The target, a toxin of the type II toxin-antitoxin PemK/MazF family from Enterobacterales: MTASANQDTSFTPFFPLATPGSIVWTAFHQLAGVPSKYRPALVIANDPESHAVILAYGTSSTKKVFPGEFIIPKSDPDWAMTGLEVDTKFDLGNTVQLHYTSQWFARAPAPKTKIPQPTNPVMGNLTPQAYKDVAVASTQIKK

The starting design, a 64-residue minibinder: MESELPNYSDEELEKMRKIYKEIYKDLKKELKKHPDFSKNSEEYQKIREKYRTLAYEKVSKIQQ

In silico complex, binder last:
């Protein structure tokens, strides 16, 4: 049934389209009807034709690391460039494609009201060590 | 979905690390001018955001 014709018409796209390796401020997908719980997510690919990104959500649940997962720890020497606030685990084996619009994304957070908020959802980047960890984790999801 | 994460060579990862080192050095230098800022203050976060954005822009150009 295609009764709803206003998909994407009420949502504002963000530009430029985030590129792989970016960390973005993303709503958890809405399967349970839970609104607007935002968290970091890692962009692993994009699709310019549909103005979408493919991403892995981040979680602060870092006690166990399964195949295809990796952690960016606060001890990373390039931590300041990630935009993260806590040790964050990403699962490269569990990804989602989302339109890069206000439906699923928000401008990256500004702490407190007097600090200029970024104009787009990008909050940071993978670090050199994280790229190495991603490469390892990627080999673990193709078995 | 296949990953499109850049496949950085060791040389390119070293270039990225140098970019981050310089950005972080500049961030520290600017924060040193404001020793009264707490880490959760609005002023501190504004400075962090400035350098986070700059880092993103520089790193995105490594393979251009």
């Amino acid at each position: 049934m295609t009764a709803s014709a206003n998909q994407d018409t009420s949502f504002t796209p963000f530009f430029p389209l985030a590129t792989p390796g970016s960390i973005v401020w993303t709503a958890f997908h809405q399967l349970a009807g839970v609104p607007s719980k935002y968290r970091p997510a890692l962009v692993i690919a994009n699709d310019p034709e549909s103005h979408a990104v493919i991403l892995a959500y981040g979680t602060s649940s870092t006690k166990k690391v399964f195949p295809g997962e990796f952690i960016i720890p606060k001890s990373d020497p390039d931590w300041a460039m990630t935009g993260l606030e806590v040790d964050t685990k990403f699962d490269l084996g569990n990804t989602v494609q989302l339109h890069y619009t206000s439906q699923w994304f928000a401008r990256a957070p500004a702490p407190k009201t007097k600090i200029p908020q970024p104009t787009n959802p990008v909050m940071g980047n993978l670090t050199p060590q994280a790229y190495k960890d991603v490469a390892v984790a990627s080999t673990q999801i193709k078995k | 979905m296949e990953s499109e994460l850049p496949n950085y060579s060791d040389e390119e990862l070293e270039k990225m690390r140098k970019i981050y080192k310089e950005i972080y050095k500049d961030l520290k230098k600017e924060l040193k001018k404001h020793p009264d800022f707490s880490k959760n203050s609005e002023e501190y976060q504004k400075i962090r955001e400035k350098y986070r954005t700059l880092a993103y822009e520089k790193v995105s150009k490594i393979q251009q």

The binder's N-terminal loop lies along target P20, I44, A45 and N46, while its first helix covers target M81, P128 and Y131. Beside this largely nonpolar patch, binder R17 forms a salt bridge with target D78.

All structures and binding outcomes here come from computation, and none has been measured. Each variant adds mutations to the best binder so far, called the template, which at first is the starting design.

## L5T, R17F and E42K

What happens with L5T, R17F and E42K? The variant underperforms in silico and has no dependable pose. In the template, L5 rests against target P20, I44 and L126, R17 pairs with target D78, and E42 makes no lasting contact. Losing hydrophobic bulk or the salt bridge could each be responsible.

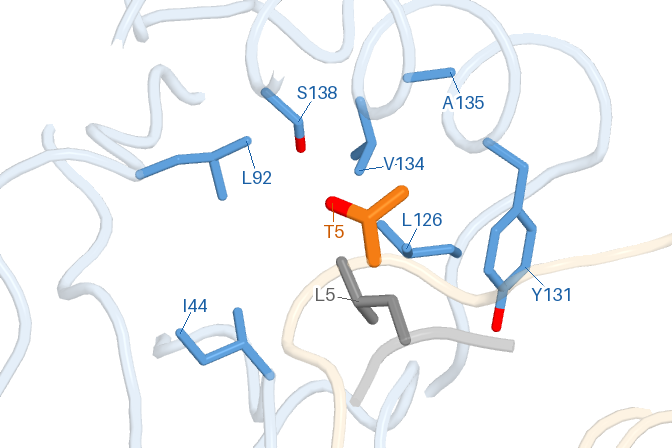
L5T overlaid on the earlier pose, with the old side chain gray, the new one orange, and target residues including I44, L126 and Y131 blue. The close-ups each come from a single predicted structure, whose polar contacts are dashed; the text goes by what most predictions agree on, which may be fewer bonds.

## Y8W, R17Q and N40Q

How do Y8W, R17Q and N40Q fare? They underperform the template in silico, leaving the binder's placement uncertain. Tryptophan enlarges a loop residue that leans on target Y131, and glutamine removes the charge facing target D78. Binder N40 has no steady partner, so the other two mutations are likelier causes.

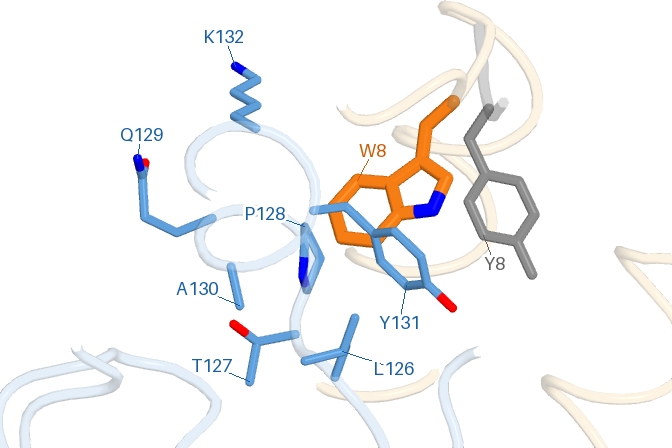
Y8W overlaid on the earlier pose, near target P128, Y131 and K132.

## Y8W, R17L and N40Q

What if Y8W and N40Q come with R17L? This combination also underperforms in silico, again without a reliable pose. Leucine might mimic arginine's packing against target P128, but cannot form the salt bridge. The two shared mutations remain possible culprits too.

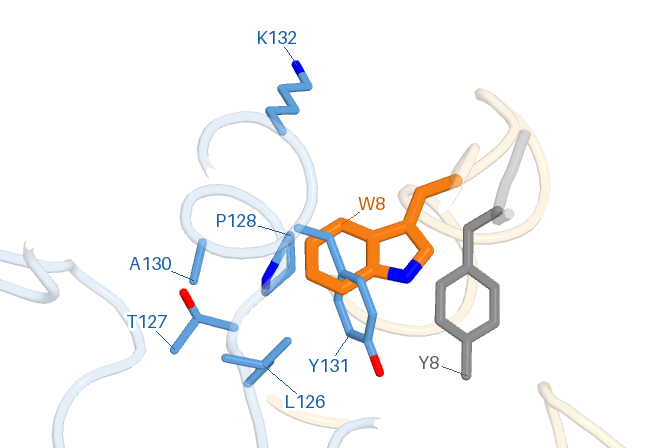
Y8W superimposed on the earlier pose, beside target L126, P128 and Y131.

## M16Q

What does M16Q do alone? In silico it underperforms, and no clear binding mode emerges. Binder M16, on the first helix, sits against target P128 and Y131. Glutamine is similar in length but polar, which suggests that these rings prefer a nonpolar neighbor.

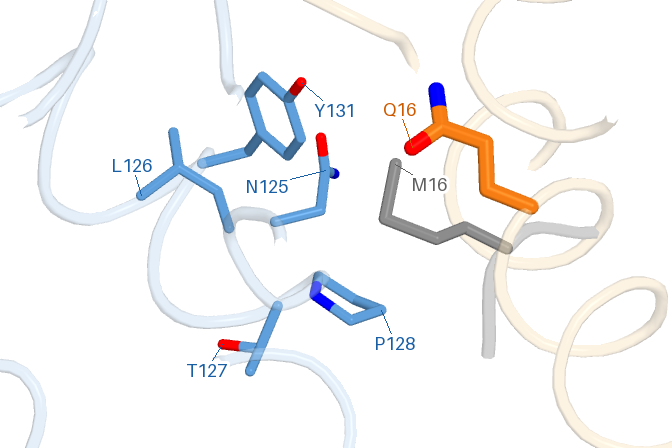
M16Q beside target P128 and Y131.

## E2I, Y20F and L27M

Where do E2I, Y20F and L27M take the design? It outperforms the template by a wide margin in silico, and all three mutations carry forward.

On the first helix, F20 keeps tyrosine's packing against target D78, M81 and P128 but gives up a hydrogen bond to the target L126 backbone. Binder I2 grazes target I44 and A45, and binder M27 grazes target M81. A more hydrophobic face may suit this surface, though no single mutation can be credited.

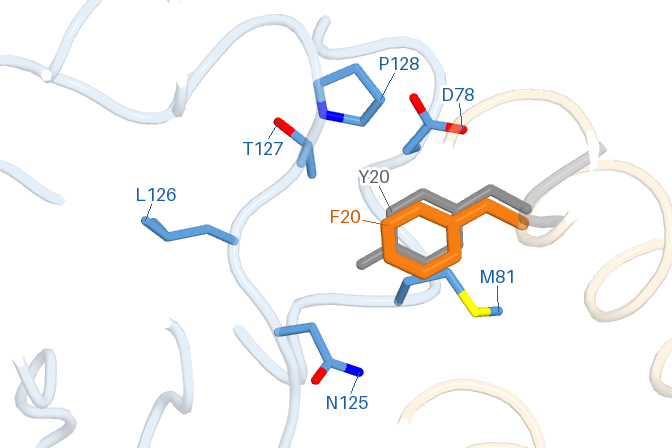
Y20F among target D78, M81, L126 and P128.

## M1A, E4D and F20L

What comes of M1A, E4D and F20L? The variant underperforms heavily in silico and cannot be placed with confidence. Each mutation shrinks an interface residue: in the template, M1 meets target I44 and I141, E4 hydrogen-bonds to the backbone of target I44 and N46, and F20 covers target M81 and P128. Lost reach at any of them could matter.

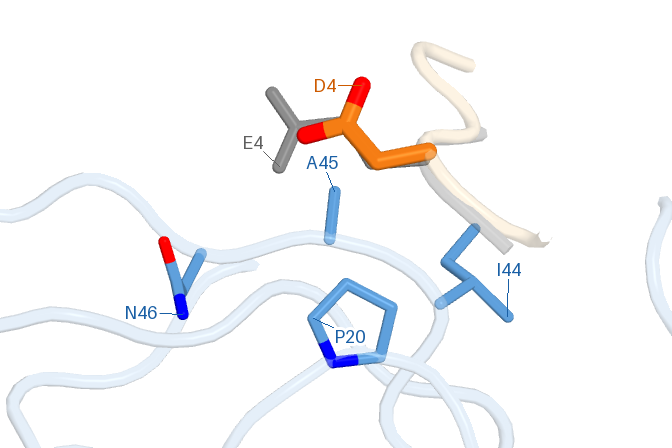
E4D near target P20, I44, A45 and N46.

## E49N

How does the second helix respond to E49N? The mutation underperforms in silico. Binder E49 lies against target P118 and hydrogen-bonds with target T119, including its backbone. Asparagine holds no steady contact there, probably because it is shorter and uncharged.

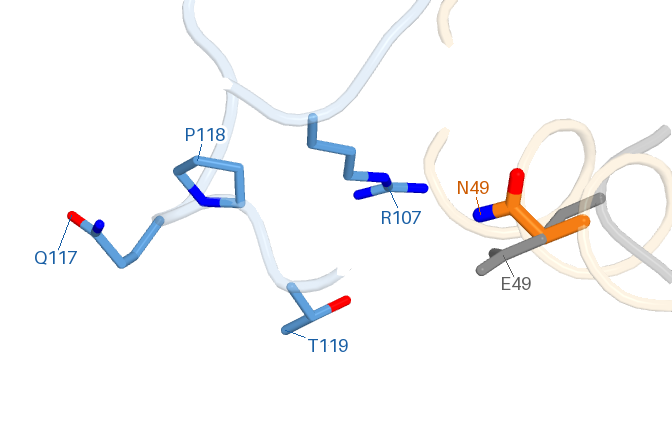
E49N beside target Q117, P118 and T119.

## E4Q, M16K and F20L

What is the effect of E4Q, M16K and F20L? Together they underperform sharply in silico. The pose moves, yet binder Q4 and L20 keep their predecessors' partners. Binder K16 loses target Y131 and only brushes target P128. As with M16Q, a polar group at position 16 looks costly, although here it is not isolated.

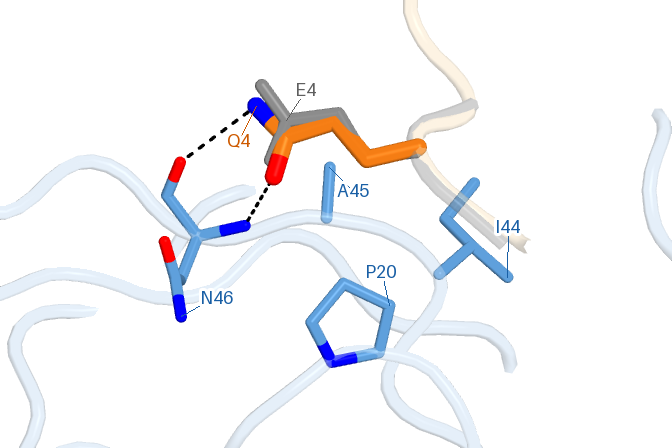
E4Q alongside target P20, I44, A45 and N46.

## M1Q, Y24A and E42P

What about M1Q, Y24A and E42P? This variant underperforms in silico. Binder Q1 trades packing against target I44 and I141 for a hydrogen bond to target T95, and binder A24 lets go of target A80 and M81. Binder P42 still meets target P116, but proline may strain the second helix. These effects cannot be separated here.

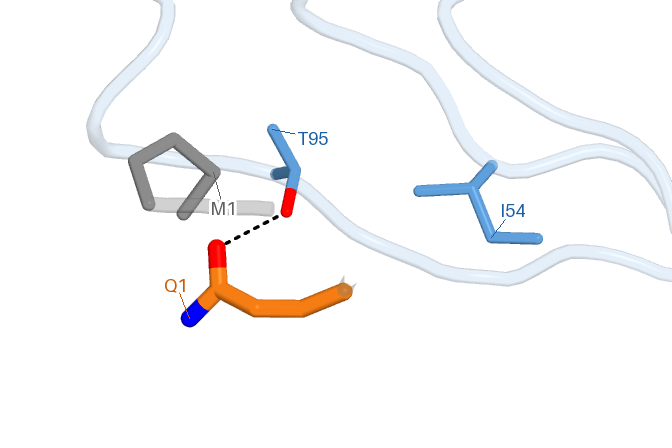
M1Q near target I54 and T95, with the old binder overlaid on the new pose.

## Y24A

And Y24A by itself? It outperforms in silico and becomes the template. Tyrosine's packing against target A80 and M81 dwindles to a light touch on M81, while binder Y56 gains target N125 and binder E42 loses target P116.

These contacts do not readily explain the gain. The result does point to M1Q, E42P or both as the previous variant's problem.

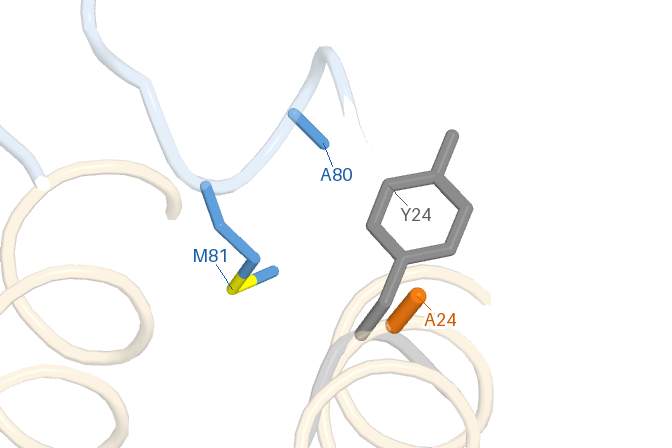
Y24A next to target A80 and M81.

## P6A

What does P6A do to the N-terminal loop? The design underperforms badly in silico, with no trustworthy pose. Binder P6 touches target P20 and Y131, and proline's ring also restricts the backbone. Alanine plausibly sacrifices both packing and loop rigidity.

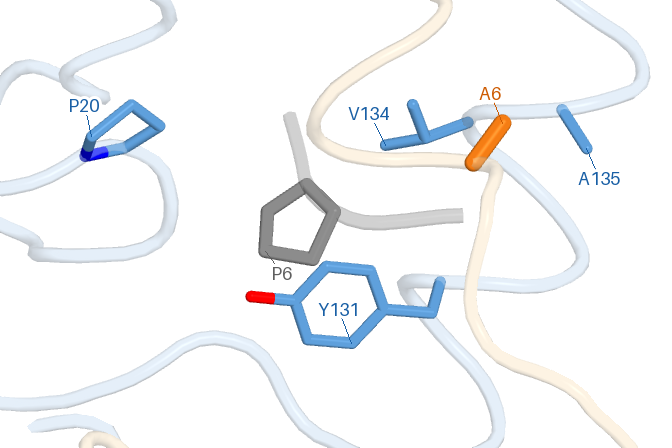
P6A overlaid on the earlier pose, near target P20 and Y131.

## R17Y

How does R17Y compare with the template? It underperforms by a large margin in silico, and its position on the target is unresolved. Arginine offers a hydrocarbon stem to target P128 and a positive tip to target D78. Every replacement tried here is neutral, and this isolated one strengthens the inference that the salt bridge matters.

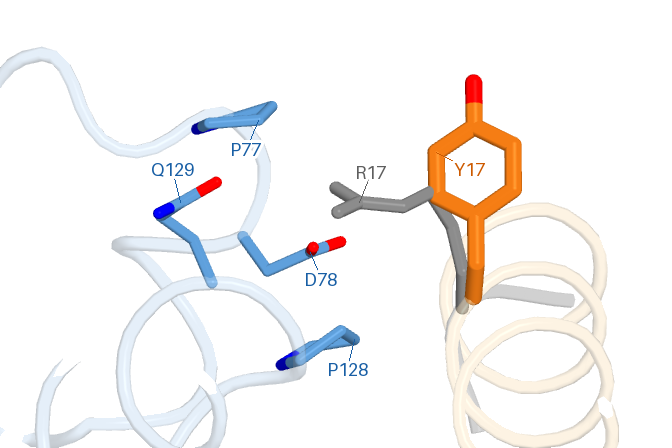
R17Y beside target D78 and P128.

## L13K, A24E and R52Y

What follows from L13K, A24E and R52Y? In silico the variant greatly underperforms and finds no convincing pose. Lysine puts a charge where binder L13 meets target P128, Y131 and the positive K132. Glutamate adds another near target M81, and tyrosine replaces an arginine that hydrogen-bonds to the target M123 backbone. Any of these could hurt.

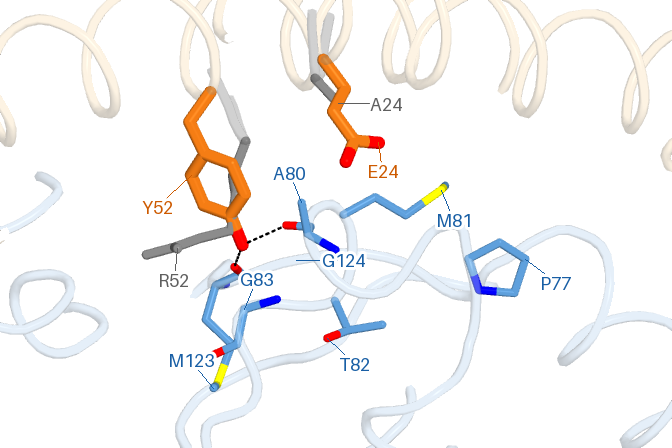
R52Y and A24E with target A80, M81, M123 and G124.

## Y8L, F20I and R52F

How do Y8L, F20I and R52F play out? They underperform severely in silico, and the binder shifts. Its L8 loses target Y131, and its I20 leaves target D78 and M81 to sit against target T127, P128 and Y131. Binder F52 exchanges a hydrogen bond for packing against target V122, G124 and N125. Hydrophobicity alone apparently cannot replace shape and polar pairing.

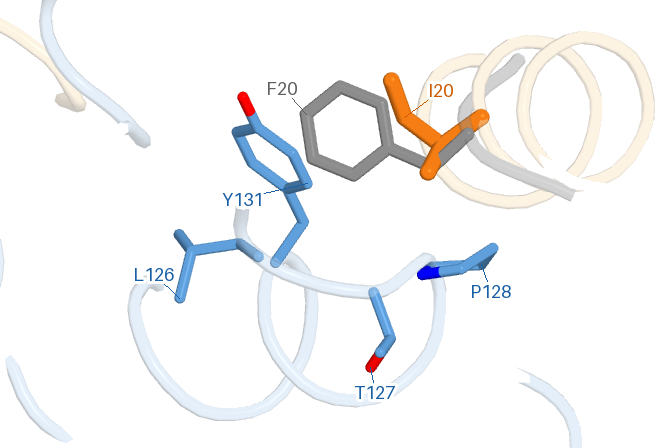
F20I near target T127, P128 and Y131, with the old binder overlaid on the new pose.

## R48Y

What does R48Y bring to the second helix? The variant underperforms markedly in silico. Binder R48 has no steady partner in the template, whereas tyrosine reaches target I115 and P118. However, the pose moves, separating binder P6 from target Y131 and binder F20 from target D78. The new packing may come at the expense of the overall fit.

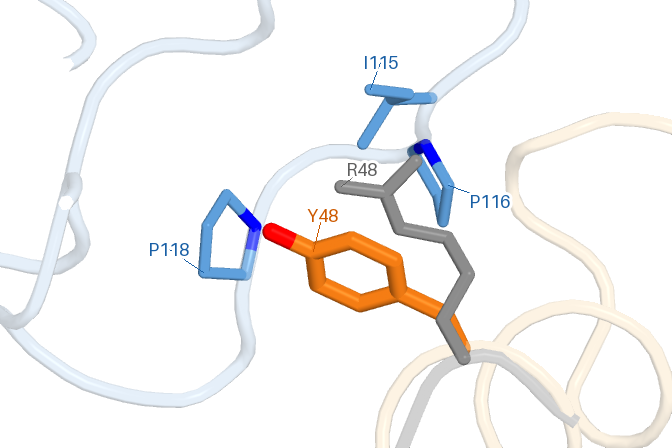
R48Y near target I115, P116 and P118, with the old binder overlaid on the new pose.

## E4R

What happens when E4R reverses a charge in the N-terminal loop? It underperforms substantially in silico. Binder E4 nestles against target P20 and A45 and shares a backbone hydrogen bond with target I44. Arginine merely skims these residues, and in the shifted pose binder S3 pairs with the target N46 backbone. The longer, positive side chain seems to disturb the loop's alignment.

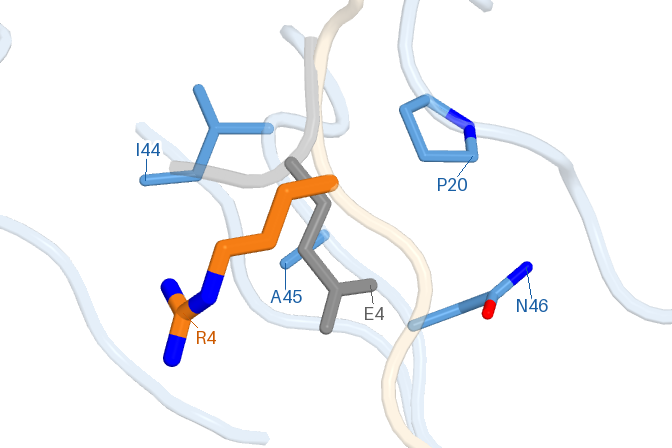
E4R beside target P20, I44, A45 and N46.

## M1S, S3N and Q45N

How does the design fare with M1S, S3N and Q45N? It strongly outperforms in silico and becomes the template.

Binder S1 drops methionine's faint contacts, while binder N3 settles against target I44 and hydrogen-bonds to target S138. On the second helix, N45 leaves target P111, lies against target P118 and T119, and hydrogen-bonds to the backbone of target Q117 and T119. The pose adjusts, bringing binder L5 onto target L126 and Y131. Asparagine's short amide may suit these polar partners, but the gain belongs to the three mutations jointly.

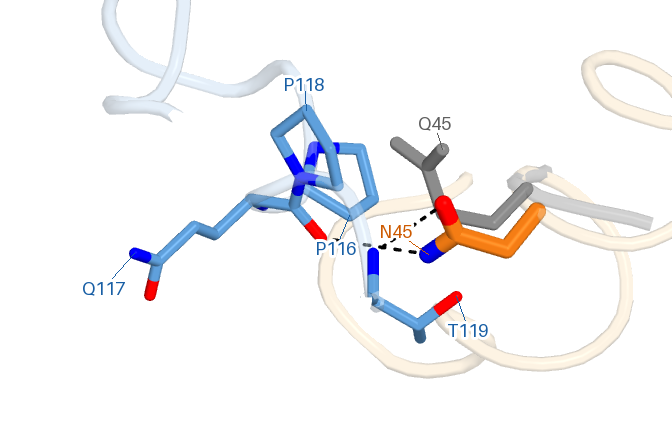
Q45N near target Q117, P118 and T119, with the old binder overlaid on the new pose.

## M16A, N45H and R48V

What do M16A, N45H and R48V change? The result underperforms by a long way in silico, in an altered pose. Binder A16 keeps target P128 but loses target Y131. Binder H45 abandons asparagine's hydrogen bonds to lie against target P111 and I115. In this template, R48 touches target P118 and hydrogen-bonds to the target V122 backbone, and valine does neither. Losses on both helices probably contribute.

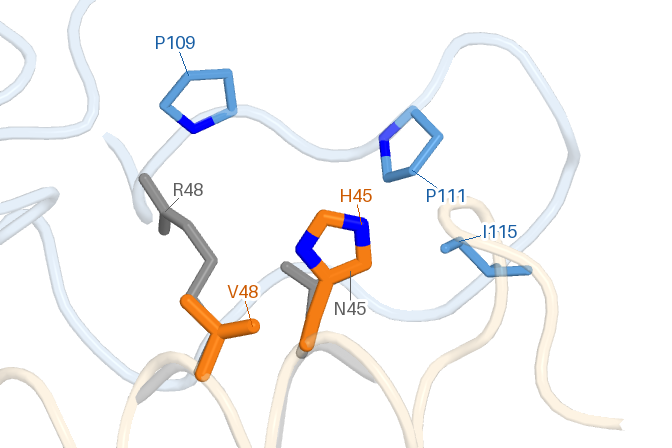
N45H and R48V near target P109, P111 and I115, with the old binder overlaid on the new pose.

## R52D

What is the effect of R52D? It underperforms steeply in silico, so the template stands. On the second helix, R52 hydrogen-bonds to target S22 and rests on target V122. Aspartate maintains neither contact, likely because it is much shorter and lacks arginine's hydrogen-bond donors.

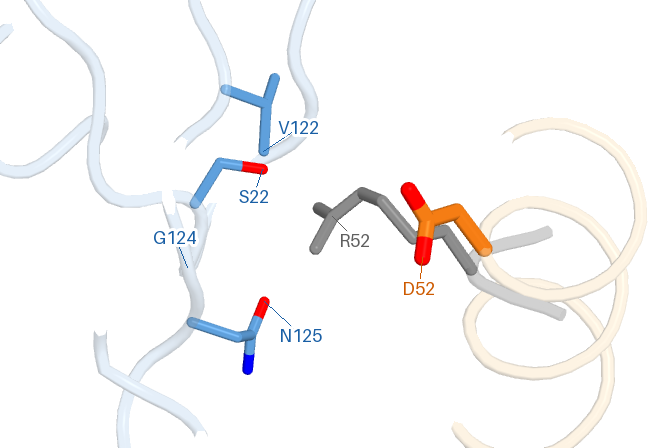
R52D beside target S22 and V122.

## What this target wants

The best design overall: SINELPNYSDEELEKMRKIFKEIAKDMKKELKKHPDFSKNSEEYNKIREKYRTLAYEKVSKIQQ

It carries M1S, E2I, S3N, Y20F, Y24A, L27M and Q45N, and far outperforms the starting design in silico, with a confidently predicted interface.

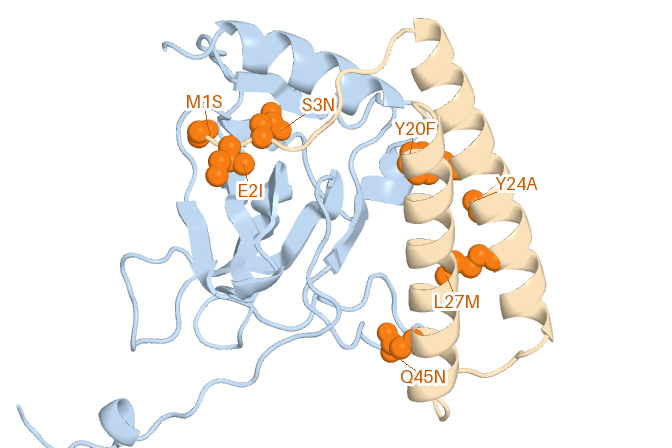
The final complex, with the target pale blue, the binder pale orange, and side chains that differ from the start as orange spheres.

In the binder's N-terminal loop, the predictions favor E4 aligned with the target I44 backbone, a hydrophobic L5 against target I44, L126 and Y131, and proline at position 6. Binder N3 adds a hydrogen bond to target S138, and binder Y8 lays an aromatic ring against target Y131.

On the first helix, they favor nonpolar L13, M16 and F20 around target P128, flanked by salt bridges from binder R17 to target D78 and from binder D10 to target K132. Alanine is preferred to tyrosine at position 24.

On the second helix, they favor hydrogen-bonding side chains: N45 for the target Q117 and T119 backbone, R48 for the target V122 backbone, E49 for target N120, and R52 for target S22.

The firmest warnings come from single mutations. The predictions disfavor reversing the charge of binder E4 or R52, replacing P6 with alanine, making M16 polar, swapping R17 or R48 for tyrosine, and shortening E49 to asparagine.